The target was the ferredoxin subunit of a nitrite reductase and ring-hydroxylating dioxygenase from Gammaproteobacteria. The site lay mainly in the last third of its chain, across a long stretch of loop and the neighboring strands.

Target sequence: MNYYSLEKLINLYDGYRKLFKIDNHNLLLLQLDGQRYLIESRCPHRGHALSTADMEGDQIVCPLHGYRFDLRSGALQHFTEEPCRSLRRYDIVDRDNELGVVLDN

The starting design was an 89-residue helical minibinder: SLEEYLERQVRYYKALMIRYWRLEPQAAREIARLGRRAARLYAEGRRREYEETMRQIRRVEREAERYYQIAMQYYQQKRYYKRQLEALQ

Structure prediction before any mutation:
Amino acid sequence: MNYYSLEKLINLYDGYRKLFKIDNHNLLLLQLDGQRYLIESRCPHRGHALSTADMEGDQIVCPLHGYRFDLRSGALQHFTEEPCRSLRRYDIVDRDNELGVVLDN
Amino acid sequence: SLEEYLERQVRYYKALMIRYWRLEPQAAREIARLGRRAARLYAEGRRREYEETMRQIRRVEREAERYYQIAMQYYQQKRYYKRQLEALQ
Repeated sequence: MNYYSLEKLINLYDGYRKLFKIDNHNLLLLQLDGQRYLIESRCPHRGHALSTADMEGDQIVCPLHGYRFDLRSGALQHFTEEPCRSLRRYDIVDRDNELGVVLDN
Repeated sequence: SLEEYLERQVRYYKALMIRYWRLEPQAAREIARLGRRAARLYAEGRRREYEETMRQIRRVEREAERYYQIAMQYYQQKRYYKRQLEALQ
């Protein structure tokens, strides 16, 4: 388990989106309405990038097939024919005026 | 009829797929709750409590993976019969 610094609090704003690659983890850091989310960067259904996905309320919407995931939990909320696993989220450590993540490497 | 049989199989496996699929997002919500706790413990330097919480998270993750795998097995059965039904129509 290792801590990785991602971003300083002073650099965050609503509308923030940034991709991070740390070892085998591909992460997307988002801020919306003062809330911060750290998720895997690709939809679990077919791997479509989420960096440009629309957010509607508390959901992120994959543009390829319209699958919807709750941003707070990653829980799959809508699928069409084929289910997929819930969206992987990562827990943000907020300390020392920065956001970071602990990854099991 | 063969068509009626295939329609029943599609409905049967779809219902099973949905039953097990609904359990996976419930586990995701529990993982999120535990994960927010784990992040607080880590930030506070409470490493033993952090590691205990991470063990709980990993147990729920294994359970979620099992539910997902079961739902996907039923999805594949549903898809198998759906393809045969479409071939008749």

The binder's first helix ran the length of the site, with M17 and W21 against target F79 in the loop, E24 hydrogen-bonded to target S86, and Y42 resting on the strands. From the second helix, Y68, M72 and Y75 covered target E81 through R85. Each mutant was built from the best design so far, the baseline, and compared with it. All structures and effects on binding were calculated, and only experiments could confirm them.

The first mutant carried R36Q, replacing a first-helix arginine that lay close to another positive charge, target R89. Predicted affinity was essentially unchanged. The glutamine only grazed target R89 and D91, so removing the apparent repulsion seemed to offer little, and the starting design remained the baseline.

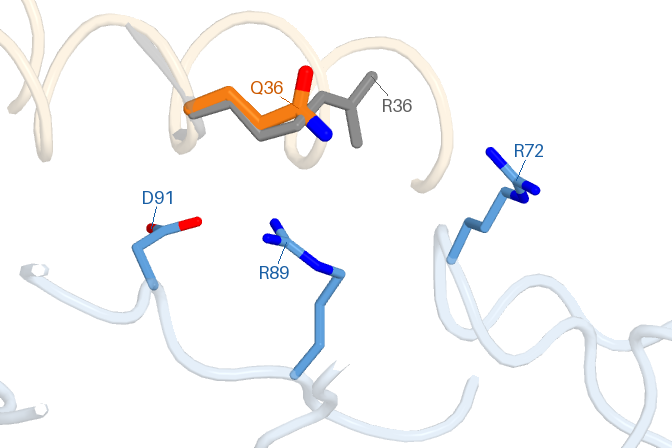
R36Q beside target R72, R89 and D91, with the old side chain gray, the new one orange and target residues blue. Throughout, dashed lines are the polar contacts of just the one model drawn; the text follows the consensus of the predictions, so the two can differ.

Y42I and Y68R replaced a tyrosine on each helix. Binder Y42 had rested on target Y3, V93 and V102, and binder Y68 on target C84 and R85. The pair was predicted to be harmful and was discarded. Arginine kept the partners of position 68, whereas isoleucine lost the strand contacts and merely brushed target M1. Loss of the ring at 42 was thus the likelier cause, although neither substitution was tested alone.

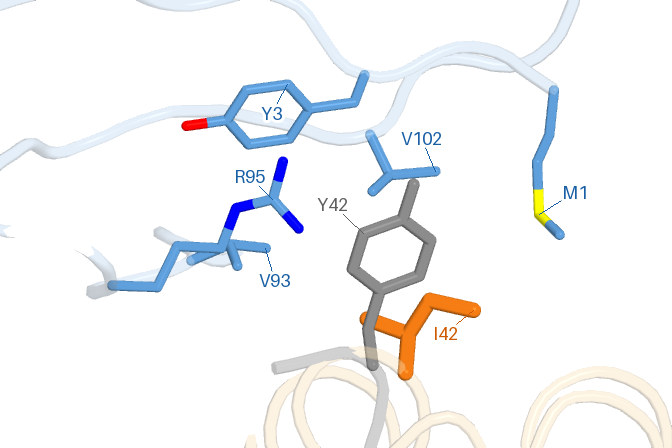
Y42I among target M1, Y3, V93, R95 and V102.

A43F enlarged a first-helix alanine that had made only glancing contact with target V93, D94 and R95. Predicted affinity fell, and the alanine stayed. The phenylalanine settled against target V93, R95 and V102, but binder Y42 lost its hold on target Y3 and V93. The adjacent rings probably competed for the same surface.

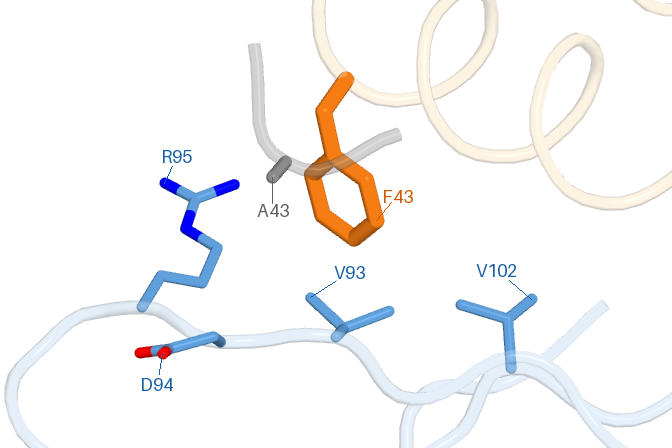
A43F with target V93, D94, R95 and V102.

The same lightly engaged alanine next received a small polar side chain through A43T. This substitution was predicted to be harmless, without displacing the baseline. Threonine skimmed target V93 and D94, and a backbone hydrogen bond appeared between binder R36 and target D91. Threonine was presumably compact enough to leave binder Y42 undisturbed.

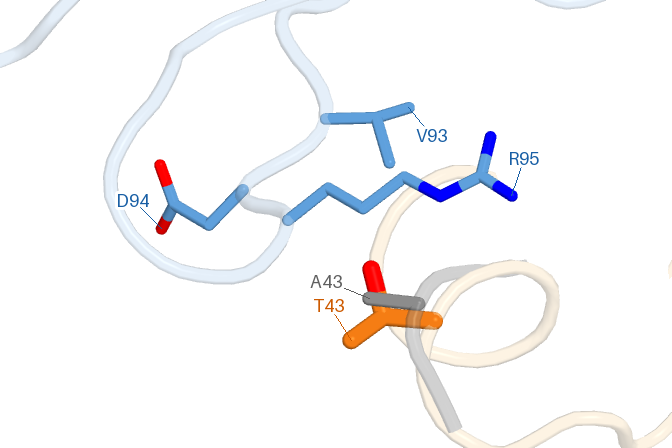
A43T next to target V93, D94 and R95.

I31V shortened a first-helix residue at the fringe of target R89, while A71M lengthened a second-helix residue with no consistent target contact. Predicted affinity rose, and both substitutions entered the baseline. Valine remained peripheral, but methionine reached target P83. Binder W21 gave up that proline, met target Q77 and hydrogen-bonded to the backbone of target L76. Binder A39 also came against target V93, while binder E24 lost its packing with target R85 and S86. Plausibly, the flexible, nonpolar methionine covered the proline ring and freed the tryptophan to settle elsewhere, but the benefit could be assigned only to the pair.

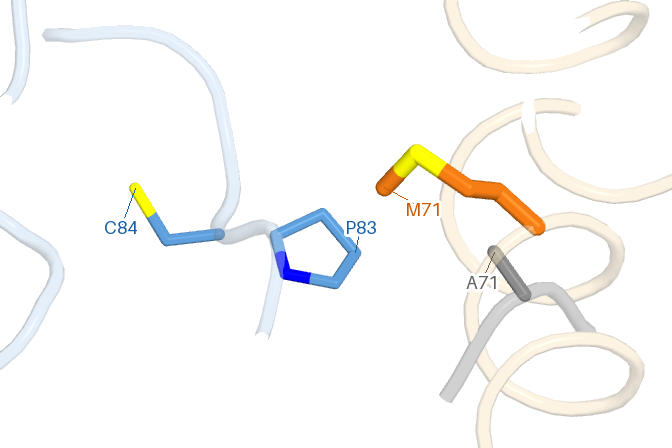
A71M near target P83 and C84.

Y42W put a larger ring where the binder's tyrosine lay on target Y3, V93 and V102. By the model, this mutant was about as likely to bind as the baseline, and it was not retained. Tryptophan kept the same partners, and binder A43 moved against target R95. Together with the isoleucine mutant, this suggested that the strand patch suited a broad aromatic face, with no reward for extra size.

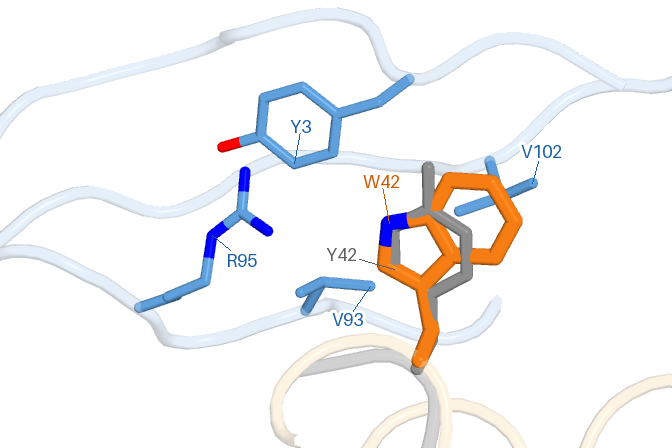
Y42W with target Y3, V93, R95 and V102.

Further back along the first helix, A32L replaced an alanine that sat against target S73 and R89. Predicted affinity held steady, so alanine was kept. Leucine preserved those contacts and added target R72. There was evidently room for it, but such polar surroundings may have offered little to a larger hydrophobic group.

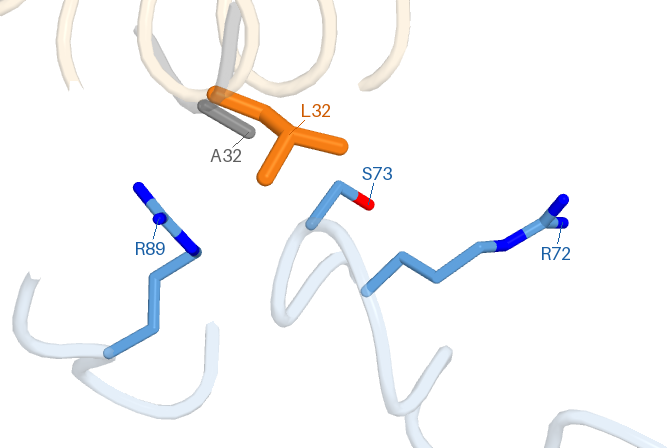
A32L beside target R72, S73 and R89.

The next mutant combined W21M with Y50I. Binder W21 had lain against target L76, Q77 and F79 and bonded to the L76 backbone, while Y50, on the second helix, had touched target M1. Predicted affinity was far lower, and the mutant was dropped. Methionine reached target F79 and P83 but lacked the ring NH that could donate the hydrogen bond, and isoleucine found no lasting partner. Binder A39 also left target V93, although binder R36 gained a backbone hydrogen bond with target D91. Losing tryptophan's combination of broad surface and polar anchor was a likely cause, though the change at 50 could have contributed.

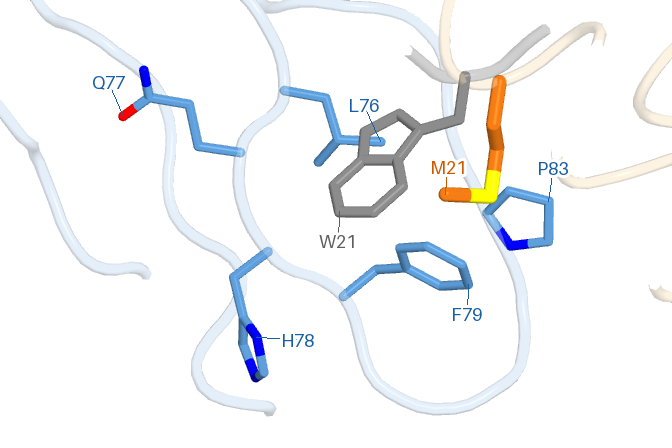
W21M among target L76, Q77, H78, F79 and P83.

M17Y and A39W introduced aromatic rings into the first helix, where the methionine had contacted target F79 and P83 and the alanine target V93. The combination was predicted to be severely damaging and was rejected. The binder could no longer be placed reliably on the target, so no new contacts could be read. Tryptophan may have been too bulky for the gap between helix and strand, but the tyrosine could not be cleared of blame.

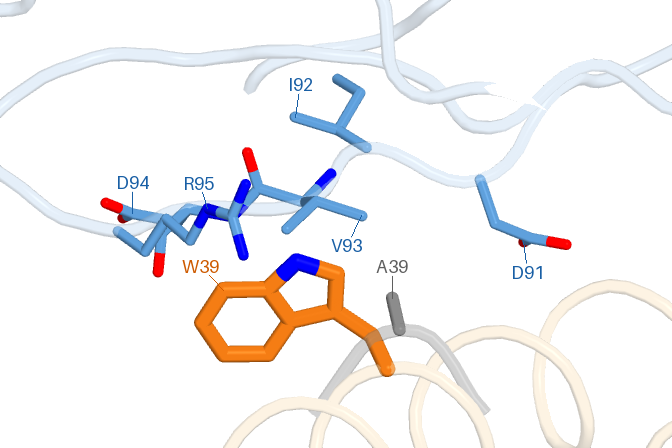
A39W laid onto the baseline's pose, with target D91, I92, V93, D94 and R95.

V31L revisited the binder valine that only just reached target R89. The substitution was predicted to be tolerated, with no advantage, and valine stayed. Leucine made no persistent target contact, while binder A43 gained contact with target R95. Position 31 appeared too peripheral for this exchange to matter.

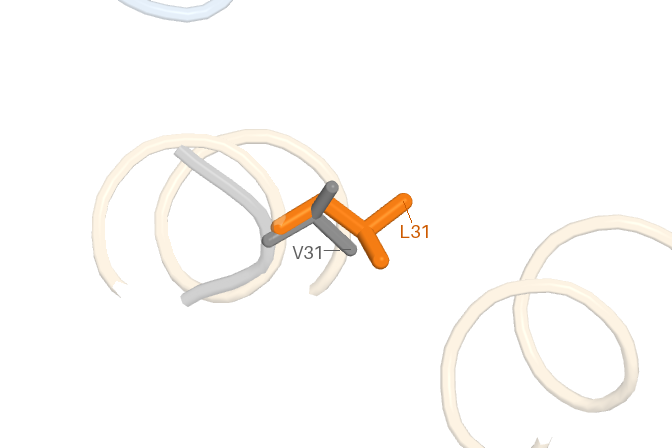
V31L, with no target residue close enough to be drawn.

A28P and G35P placed two prolines in the first helix. The alanine had rested on target S73 and A75, and the glycine had grazed target D91. Predicted affinity fell sharply, and neither was kept. Binder P35 pressed against target D91, but binder P28 lost its partners, and binder Y42 slipped from target V93. Proline lacks the backbone NH needed for helical hydrogen bonding, so one or both substitutions probably distorted the helix that carried most of the interface.

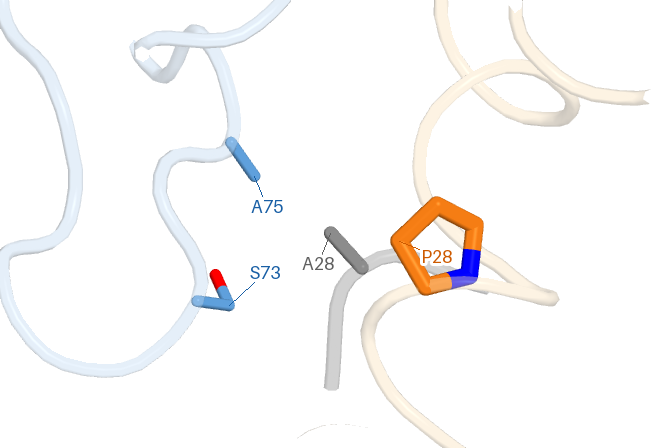
A28P near target S73 and A75.

On the second helix, M72E exchanged a methionine lying on target P83 for glutamate. The model made this mutant less likely to bind, and methionine remained. The glutamate gave up the proline contact and sat near the negative charge of target E82. Binder W21 also lost its hydrogen bond to target L76 and its contact with target Q77. Charge repulsion and lost nonpolar packing probably acted together.

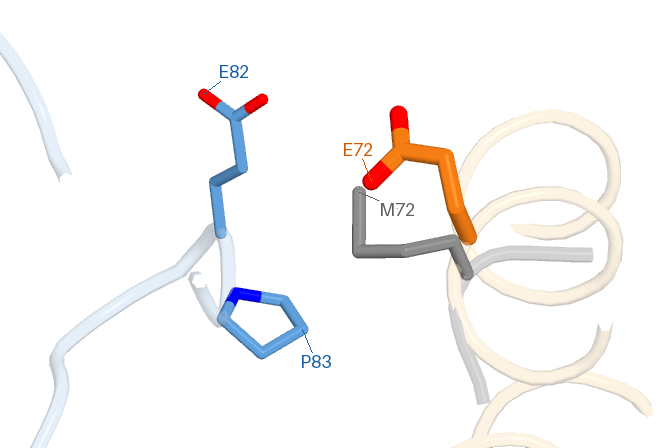
M72E beside target E82 and P83.

P25N replaced a first-helix proline that touched target A75. It was predicted to be advantageous, and the mutant became the baseline. Asparagine retained the contact and added a hydrogen bond to the backbone of target L76, the residue also held by binder W21. Because the substitution came alone, the gain belonged to it. The new bond was the likely reason, perhaps aided by removing proline from a helix.

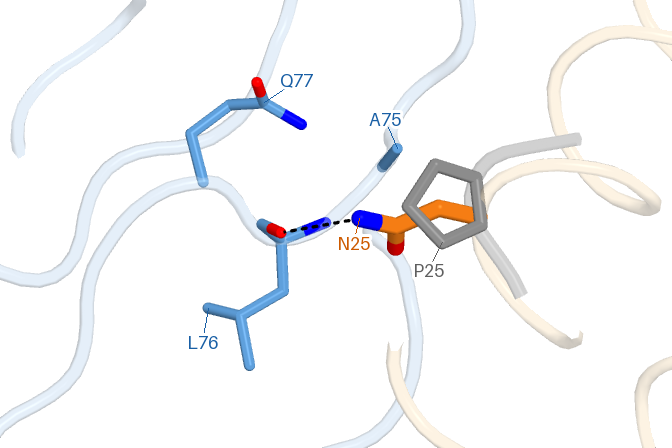
P25N with target A75, L76 and Q77.

A28S and A43L altered two binder alanines, the former against target A75 and the latter at the edge of target V93, D94 and R95. Predicted affinity scarcely moved, and the baseline stood. Serine kept its neighbor and hydrogen-bonded to target S86, while leucine engaged the strand more fully. However, binder E24 lost its bond to the backbone of target S86, and binder A39 parted from target V93. The new contacts seemed to have been paid for with old ones.

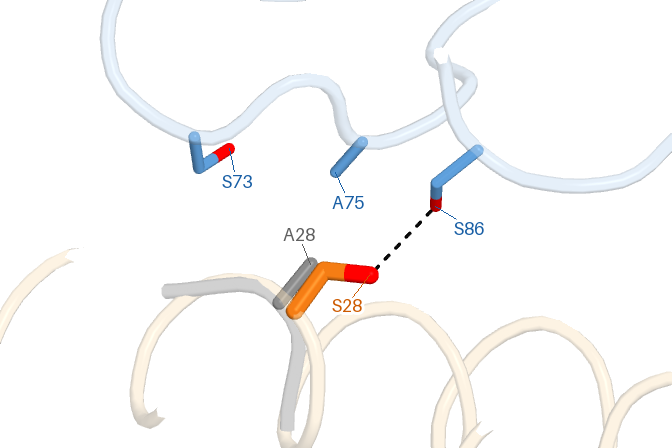
A28S among target S73, A75 and S86.

M54E introduced a charge where a second-helix methionine lay against target M1. This was predicted to be harmless but no help, and it was not adopted. Glutamate kept only a faint contact with that residue. In contrast to position 72, no like charge emerged nearby, and packing against the target's chain end probably contributed little.

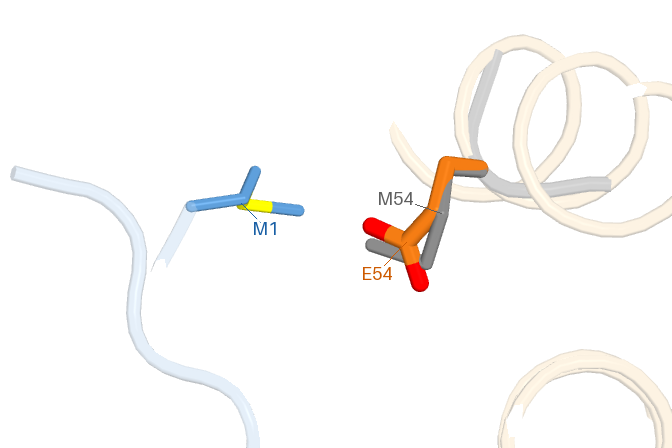
M54E next to target M1.

R36Q then returned alongside A39V, changing the binder arginine near target R89 and the alanine on target V93. Predicted affinity was about the same, leaving the baseline in place. Glutamine again brushed target R89 and D91, valine spread across target D91, I92 and V93, and binder K78 formed a salt bridge with target E81. Position 39 apparently accepted modest growth, but the contacts did not explain why these additions brought no gain.

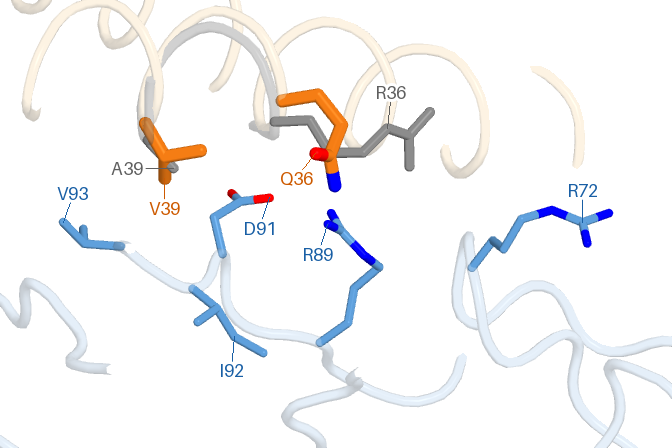
A39V and R36Q with target R72, R89, D91, I92 and V93.

N25P restored proline in place of the asparagine that touched target A75 and bonded to target L76, while E30R reversed the charge of a first-helix residue with no regular target partner. Predicted affinity was lower, and the pair was set aside. Proline kept the packing but lost the hydrogen bond, and arginine stayed out of the interface. Binder A28 replaced binder R29 against target S73, and the salt bridge from binder K78 to target E81 appeared again. The result agreed with the earlier benefit of asparagine, although an effect of E30R could not be excluded.

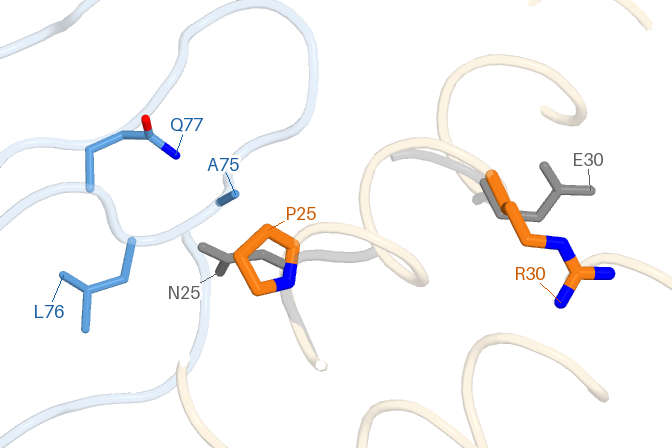
N25P and E30R with target A75, L76 and Q77.

The best design overall therefore carried I31V, A71M and P25N. Its interface was modelled with confidence, and its predicted affinity was far higher than that of the starting design.

Final sequence: SLEEYLERQVRYYKALMIRYWRLENQAAREVARLGRRAARLYAEGRRREYEETMRQIRRVEREAERYYQIMMQYYQQKRYYKRQLEALQ

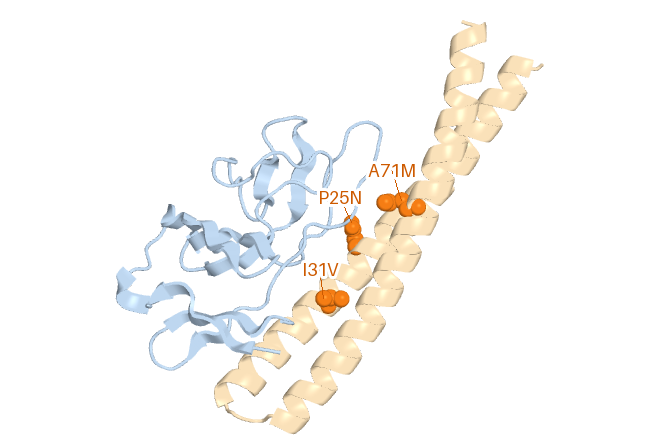
The final complex, with the target pale blue, the binder pale orange and side chains that differ from the start as orange spheres.

The predictions favored a binder that held the target's loop and strands together along an intact helix. At the loop, they favored tryptophan at binder position 21 and asparagine at 25, both hydrogen-bonded to the backbone of target L76, and nonpolar cover for target F79 and P83, supplied by methionines at 17, 71 and 72. Binder E24 bonded to target S86, and binder Y68 and Y75 lined the loop, although their individual worth was not tested. At the strands, the preferred arrangement was an aromatic ring at binder position 42 on target Y3, V93 and V102, with a small residue at 39.

Binder positions 31, 32, 36 and 54 were permissive, and extra contacts alone did not ensure higher predicted affinity. The predictions disfavored a negative charge at 72 beside target E82 and a competing ring at 43. On the less certain evidence of paired substitutions, they also argued against prolines at 28 and 35, bulky rings at 17 and 39, and giving up the aromatic side chains at 21 and 42.